# Tuning a nanobody against a NIPSNAP protein

The target is a NIPSNAP protein from Alphaproteobacteria.

Target sequence: MSGYVYLAHLSIPRDMEDAFNALYDSGYVPNLLQVPGVRACRRFKLEWSDSEMPEYLAFYEVDSPDVPKSAAWKEASVRCGWAEKIRPHLTTRRHGLFRELSQAESEAASAIPPGT

Starting nanobody, numbered sequentially along the chain: QVQLQESGGGLVQAGGSLRLSCAASGRTSYIYSMGWFRKAPGKEREFVAAILGGSGITYYADSVKGRFAFSRDNAKNTVYLQMNSLKPEDTAVYYCVASLSFLGPGAGPSRYNYWGQGTQVTVSS

A model of the two together, with the target as the first chain:
């Protein structure tokens, strides 16, 4: 299990969804899995939300914060034609890199600070 | 929710060939990686091969590369492991596995959500 996740929150017009999902699963994700430090990926479609939220989520397990910024990632990301066929149609693109919190960090964060 | 059924195991002479099959049933549309692991007596479960859904990219353990070929029949939700040039060291129970995730090379057994019952392969010298 890696200690970092890289998230992509994406929206695309309904008439492009089939092409988006097909290329994502057949080309984009498999190419990124060849990049050193990319361990796994899962994709999700929004079921509900209480606010505006992009409809699609890609969740990558990565070894370090630098993996999505690497030259190997950039090279893999363009190999399937994503930049030509899909990216121009995306209406929302939000990305983030998250570090997994430890049990100790969670317990310390919930403690009442001294002098409060 | 997904059941995996292996077949094709058996006894074979060294240098021979076998083809293992694994039929998947149930909610197979959520399976994004399939593979094979093997367990020999006194050894840990060992990765053999995996295939990514959609792309068909395959990975092999070094010990089987060039001798085993992994393939998939999407129409039948079935994967195959062609095992050629078999050695006594290939003797093991072979398990078909599947994951809800796209898995990169080197994923261990804990990353696979579903496991078949196993099929025995015995290679005599």

All structures and binding changes described here are a model's predictions, not experimental observations.

## CDR3 along the target strand

Q: In the starting binder, Tyr32 grazes target Asp25, Leu100 rests on target Arg42, and Gly104 makes a backbone hydrogen bond with target Arg39. Binder Phe102 lies against the target's Asp25, Val29, Leu33 and Cys41, pairing backbones with the last. What does Y32H/L100Q/F102L/G104F do?

A: The calculation strongly disfavors this mutant and finds no reliable pose. Shrinking Phe102 while crowding position 104 may disrupt the backbone pairing, but the four mutations cannot be separated.

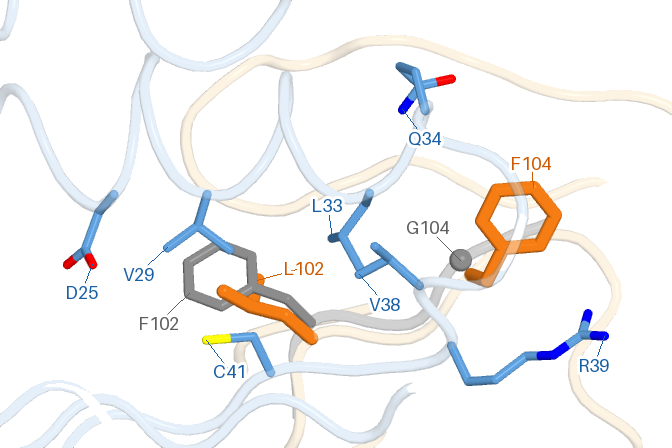
F102L and G104F laid onto the earlier pose near target Val29, Leu33, Arg39 and Cys41, with old side chains gray, new ones orange and target residues blue. In every panel, a dashed line is a polar contact in that particular model; some don't hold up in repeat predictions, and the text doesn't count them.

Q: Binder Ser101 sits against target Arg42, and Gly104 bonds to the backbone of target Arg39. How does S101A/G104A fare?

A: It is expected to be a stronger binder and becomes the current lead. Ala101 still meets target Arg42, while Ala104 keeps the backbone bond and adds packing against target Arg39. That extra methyl may fill a small space and steady the loop, though either alanine could be responsible.

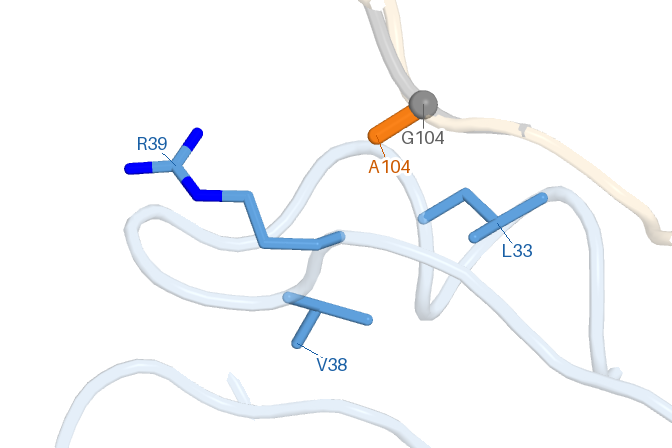
G104A beside target Leu33, Val38 and Arg39.

Q: Binder Gly53 brushes target Asp25, and Leu103 skims the target's Leu33, Arg39 and Ala40. Binder Ala104 holds target Arg39, and Arg111 forms a salt bridge with target Glu61. What follows from G53E/L103Y/A104F/R111K?

A: A large predicted loss, with no dependable complex. Adjacent aromatic rings may be too bulky for the strand edge, and Glu53 could repel target Asp25.

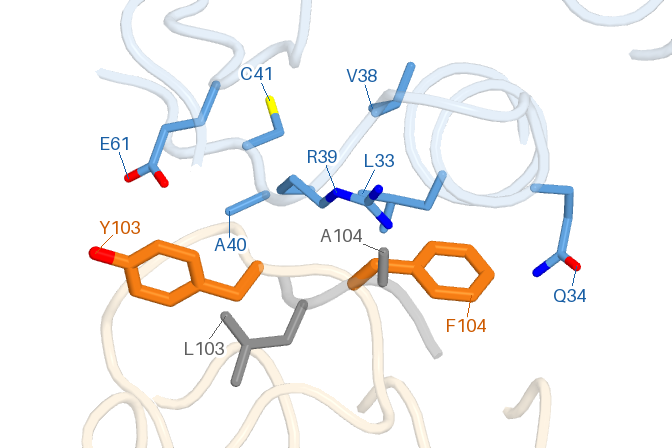
A104F and L103Y laid onto the earlier pose near target Leu33, Arg39 and Ala40.

## The helical face and Glu61

Q: Binder Leu52 covers target Pro30 and Leu33, and Ser55 touches target Ser26 and Pro30. Binder Phe102 spans helix and strand, while Arg111 pairs with target Glu61. Does L52Y/S55K/F102L/R111H help?

A: By the model, it is far less likely to bind, and its placement is uncertain. Both hydrophobic contacts with target Leu33 change at once, which may spoil the fit.

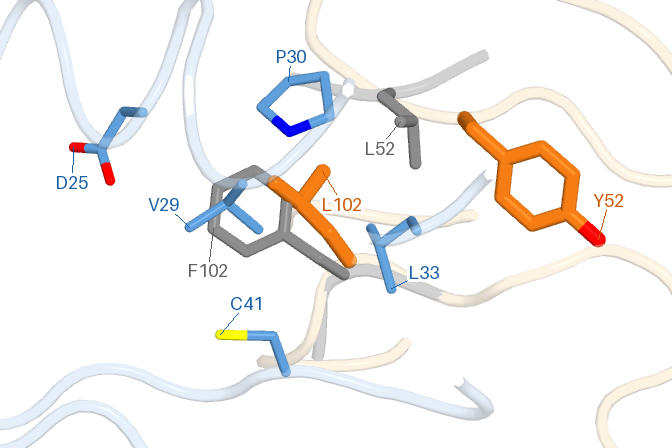
F102L and L52Y near target Val29, Pro30, Leu33 and Cys41.

Q: L52V/G54F/F102M/G108D also changes the binder's Leu52 and Phe102, both on target Leu33. Binder Gly54 lightly meets target Asp25 and Ser26, and Gly108 has no lasting contact. What happens?

A: A much weaker binder is expected, with no trustworthy pose. Valine is shorter than leucine and methionine lacks a flat ring, so keeping these positions hydrophobic may not be enough.

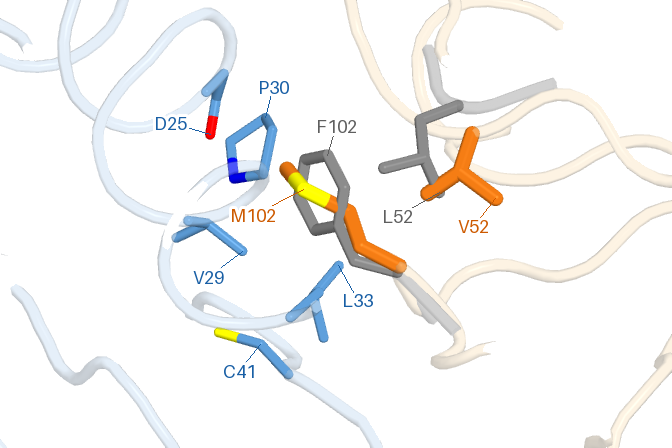
F102M and L52V near target Val29, Pro30, Leu33 and Cys41.

Q: In the current lead, Tyr59 only grazes target Gln34, while Arg111 bridges to target Glu61. What is the effect of Y59E/R111S?

A: It is heavily disfavored by the calculation, which settles on no convincing complex. Serine is probably too short to replace the salt bridge, and the new acid at 59 may add to the cost.

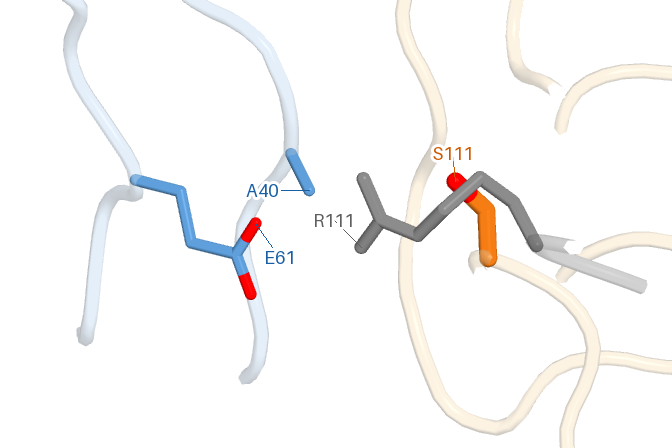
R111S near target Ala40 and Glu61.

Q: Binder Ser55 lies on target Ser26 and Pro30, and Leu100 now just brushes target Arg42. How does S55N/L100V compare with the current lead?

A: The predicted loss is large. Yet Asn55 keeps its packing and adds a hydrogen bond to the backbone of target Ser26, while Val100 still brushes target Arg42. These contacts do not explain the result.

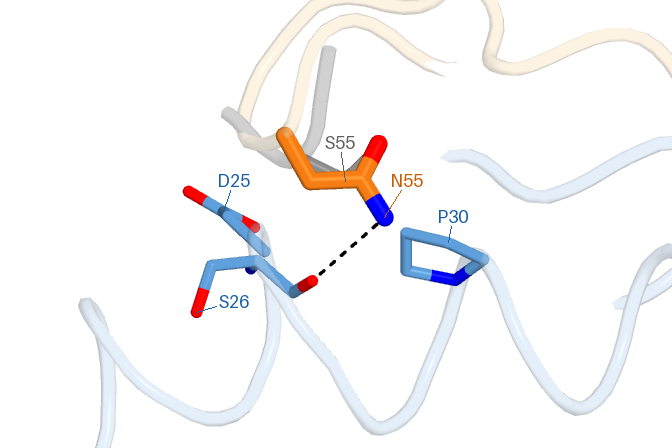
S55N beside target Asp25, Ser26 and Pro30.

Q: Binder Leu52 rests on target Pro30 and Leu33, and Pro105 skims that same leucine. What comes of L52F/P105S?

A: The model makes it much less likely to bind. Phe52 reaches both of the old partners, while Ser105 has no steady contact. The ring may fit less well, or losing proline may loosen CDR3.

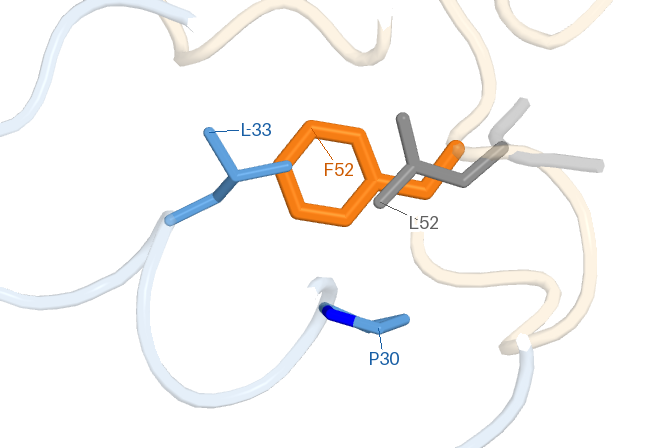
L52F against target Pro30 and Leu33.

Q: L52I/R111S swaps the binder leucine on target Pro30 and Leu33 for its isomer, and replaces the arginine paired with target Glu61. Where does it land?

A: The calculation places it far behind the current lead. Ile52 keeps target Leu33 but loses Pro30, and Ser111 makes no lasting contact. Isoleucine branches nearer the backbone, which may alter its reach, and the lost salt bridge probably hurts too.

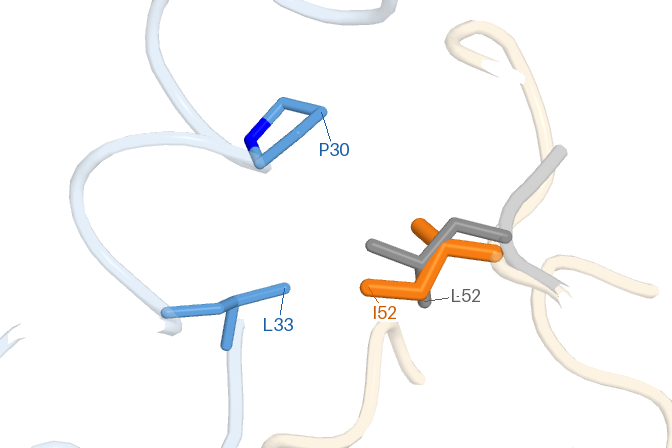
L52I beside target Pro30 and Leu33.

## Where helix and strand meet

Q: Binder Leu52 contacts the target helix, Ala101 meets target Arg42, Phe102 lies between target Val29 and Cys41, and Leu103 skims target Ala40 and its surroundings. What does L52M/A101Y/F102L/L103M bring?

A: A steep predicted loss, without a reliable pose. Removing the ring at 102 is again a suspect, although tyrosine could also crowd position 101.

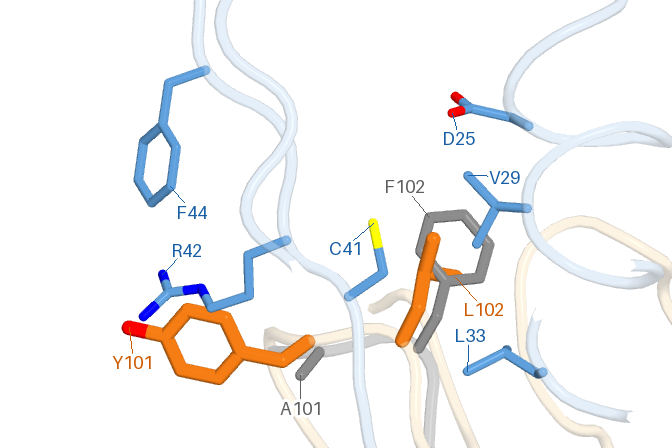
F102L and A101Y laid onto the earlier pose near target Val29, Cys41, Arg42 and Phe44.

Q: Binder Ser55 touches target Ser26 and Pro30, and Ala101 touches target Arg42. How do the small changes of S55G/A101S play out?

A: The mutant is expected to be a weaker binder. Gly55 retains only a faint contact with target Ser26, binder Ile57 now meets target Pro30, and Ser101 stays on target Arg42. Thinner helix packing may be the cause, or alanine may suit 101 better.

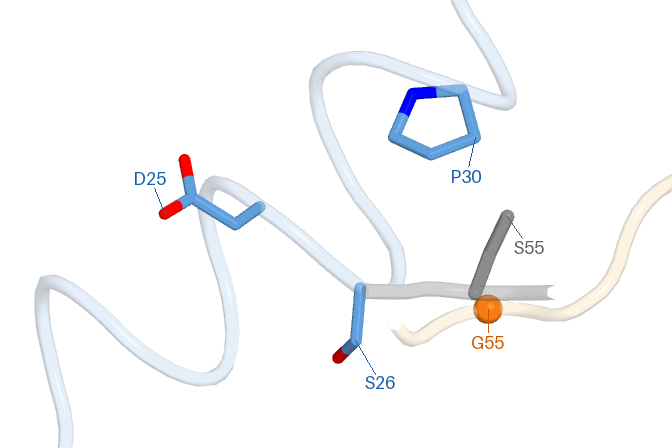
S55G near target Asp25, Ser26 and Pro30.

Q: L52I/A101V/F102P/L103R alters binder Leu52 on the helix, Ala101 on target Arg42, Phe102 on target Cys41, and Leu103 near target Arg39. What does the model make of it?

A: It is far less likely to bind, and no clear pose emerges. Proline has no backbone NH to donate, so it may disrupt pairing with target Cys41. Binder Arg103 also brings positive charge toward target Arg39.

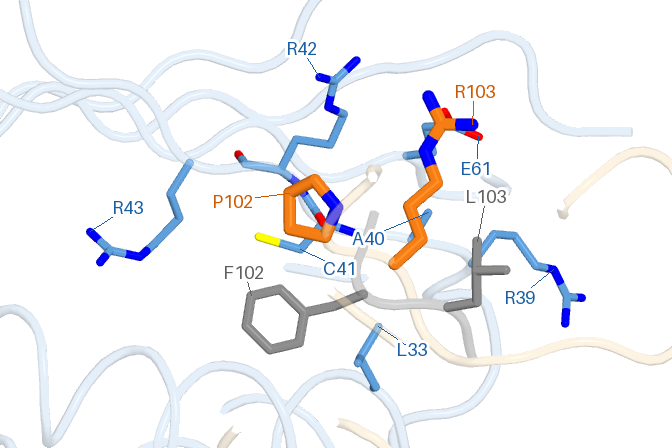
F102P and L103R laid onto the earlier pose near target Arg39, Ala40 and Cys41.

Q: Binder Leu52 sits on target Pro30 and Leu33, and Ala104 both packs and pairs backbones with target Arg39. What is the verdict on L52F/A104D?

A: The calculation strongly disfavors it and cannot place it with confidence. Aspartate might attract an arginine, but this spot may have room only for a very small side chain. Phe52 could equally be at fault.

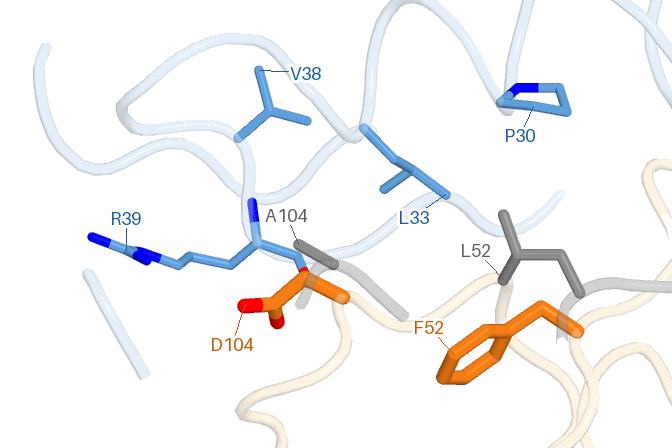
A104D and L52F near target Pro30, Leu33, Val38 and Arg39.

## Around Arg39, Arg42 and Glu61

Q: Binder Leu100 brushes target Arg42, Arg111 bridges to target Glu61, and Gly108 and Asn113 have no steady contacts. How does L100R/G108P/R111Y/N113D perform?

A: It brings a predicted gain and becomes the current lead. Tyr111 hydrogen-bonds to target Glu61 and packs on target Arg39 and Ala40, so a salt bridge is not essential. Arg100 lies against target Arg42 despite their like charges. Pro108 and Asp113 make no lasting contact but might stiffen the loop and offset charge. The ring's added packing is a plausible benefit, though no mutation is tested alone.

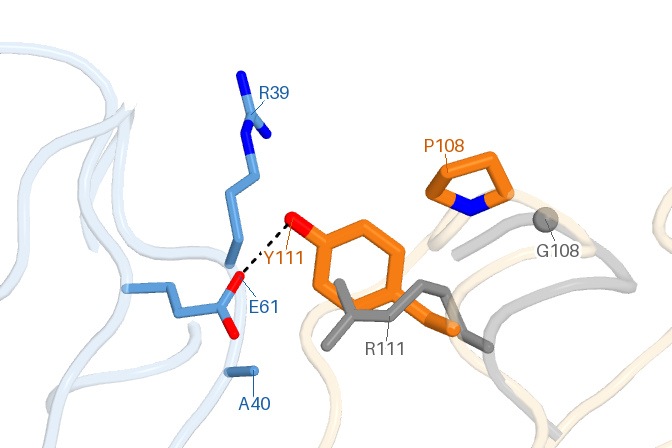
R111Y and G108P, shown with target Arg39, Ala40 and Glu61.

Q: In this lead, Tyr59 hydrogen-bonds to target Gln34 and Tyr111 to target Glu61, while Leu103 and Pro105 both skim target Leu33. What does Y59W/L103Y/P105S/Y111F do?

A: A far weaker binder is expected, with no dependable pose. Both bonding hydroxyls disappear, which may matter, as may the added bulk at 103 and the lost proline.

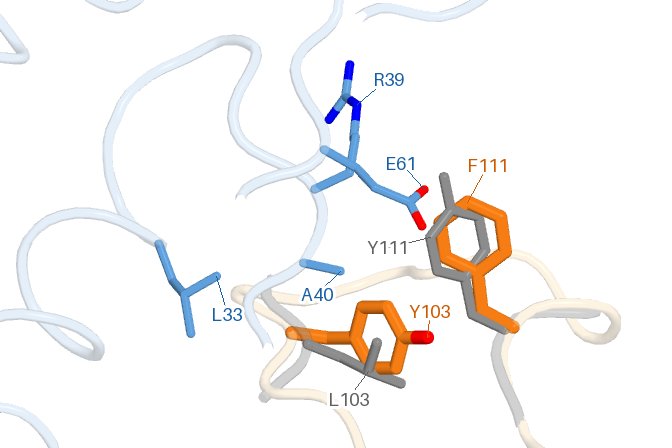
Y111F and L103Y laid onto the earlier pose near target Arg39, Ala40 and Glu61.

Q: Binder Arg100 meets target Arg42, Phe102 covers target Asp25, Val29 and Cys41, Leu103 grazes target Ala40, and Tyr111 bonds to target Glu61. How does R100I/F102R/L103F/Y111H fare?

A: It is sharply disfavored by the calculation, and its pose is unresolved. Arginine at 102 puts a charge on a largely nonpolar patch, probably a poor trade even with target Asp25 nearby.

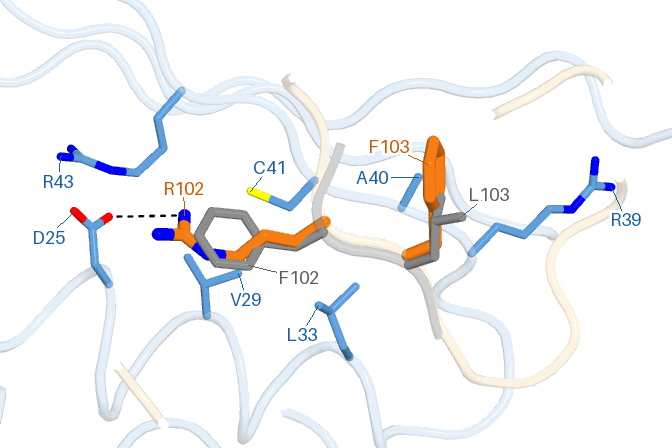
F102R and L103F near target Asp25, Val29, Ala40 and Cys41.

## The rim of the interface

Q: Neither binder Met34 nor Ser110 makes steady contact with the target. What is the effect of M34V/S110E?

A: Predicted binding is essentially unchanged, and the current lead stays. Val34 and Glu110 also remain off the target, which probably explains the indifference.

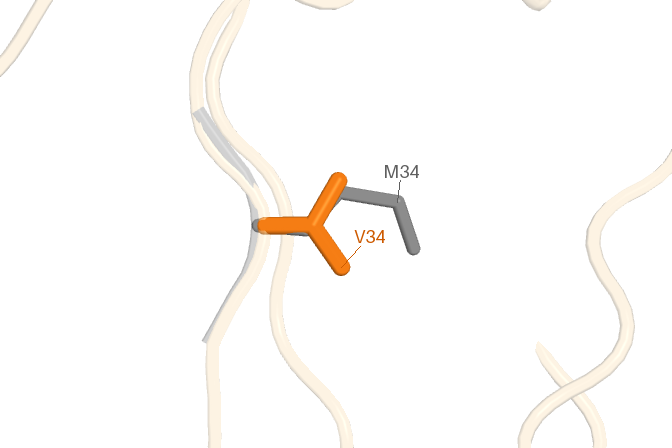
M34V, with no target residue close enough to draw.

Q: Binder Ser55 touches target Pro30, Tyr59 bonds to target Gln34, Arg100 lies on target Arg42, and Pro105 skims target Leu33 and Gln34. What follows from S55W/Y59N/R100T/P105S?

A: By the model, it is less likely to bind. Target Arg42 gains a hydrogen bond from Thr100 and a salt bridge from Asp113. However, Trp55 packs on target Ser26 rather than Pro30, Asn59 and Ser105 lose contact, and binder Leu52 leaves target Leu33. The losses along the helix appear to outweigh the new polar contacts.

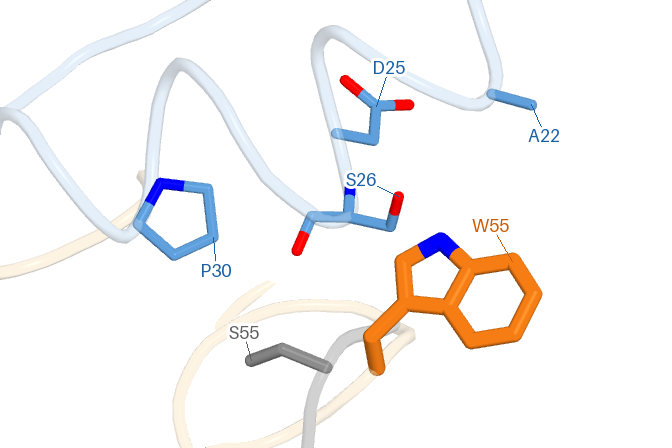
S55W near target Ala22, Asp25, Ser26 and Pro30.

## The interface as a whole

The best design carries L100R/S101A/G104A/G108P/R111Y/N113D. The calculation favors it by a wide margin over the start, with moderate confidence in its interface.

Final sequence: QVQLQESGGGLVQAGGSLRLSCAASGRTSYIYSMGWFRKAPGKEREFVAAILGGSGITYYADSVKGRFAFSRDNAKNTVYLQMNSLKPEDTAVYYCVASRAFLAPGAPPSYYDYWGQGTQVTVSS

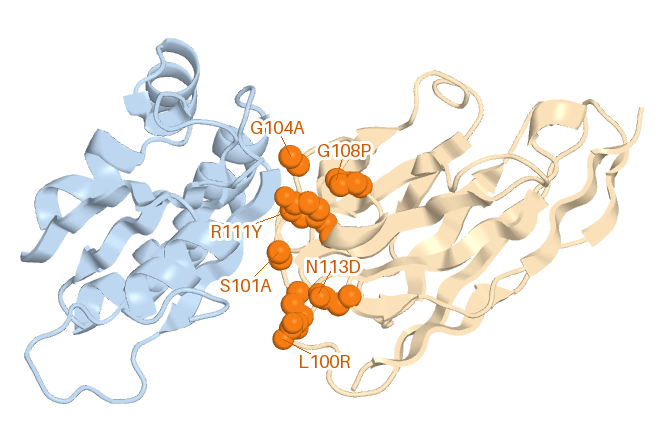
The final complex, with the target pale blue, the binder pale orange and side chains that differ from the start as orange spheres.

The predictions favor a CDR3 that pairs backbones with target Cys41 and Arg39 through binder positions 102 and 104. They prefer phenylalanine at 102, covering target Asp25, Val29 and Cys41, with small alanines at 101 and 104. At 111, they favor tyrosine, which both packs on target Arg39 and Ala40 and bonds to target Glu61. Binder Arg100 is accommodated beside target Arg42.

On the helical face, the model prefers binder Leu52 over target Pro30 and Leu33, a small Ser55 against target Pro30, and Tyr59 bonded to target Gln34.

The predictions argue against replacing binder Leu52, Phe102, Leu103 or Pro105, putting a bulky or acidic residue at 104, or shortening 111 to serine. Because every mutant combines changes, these are patterns rather than isolated effects. Here, a new hydrogen bond or salt bridge does not by itself mean a predicted gain.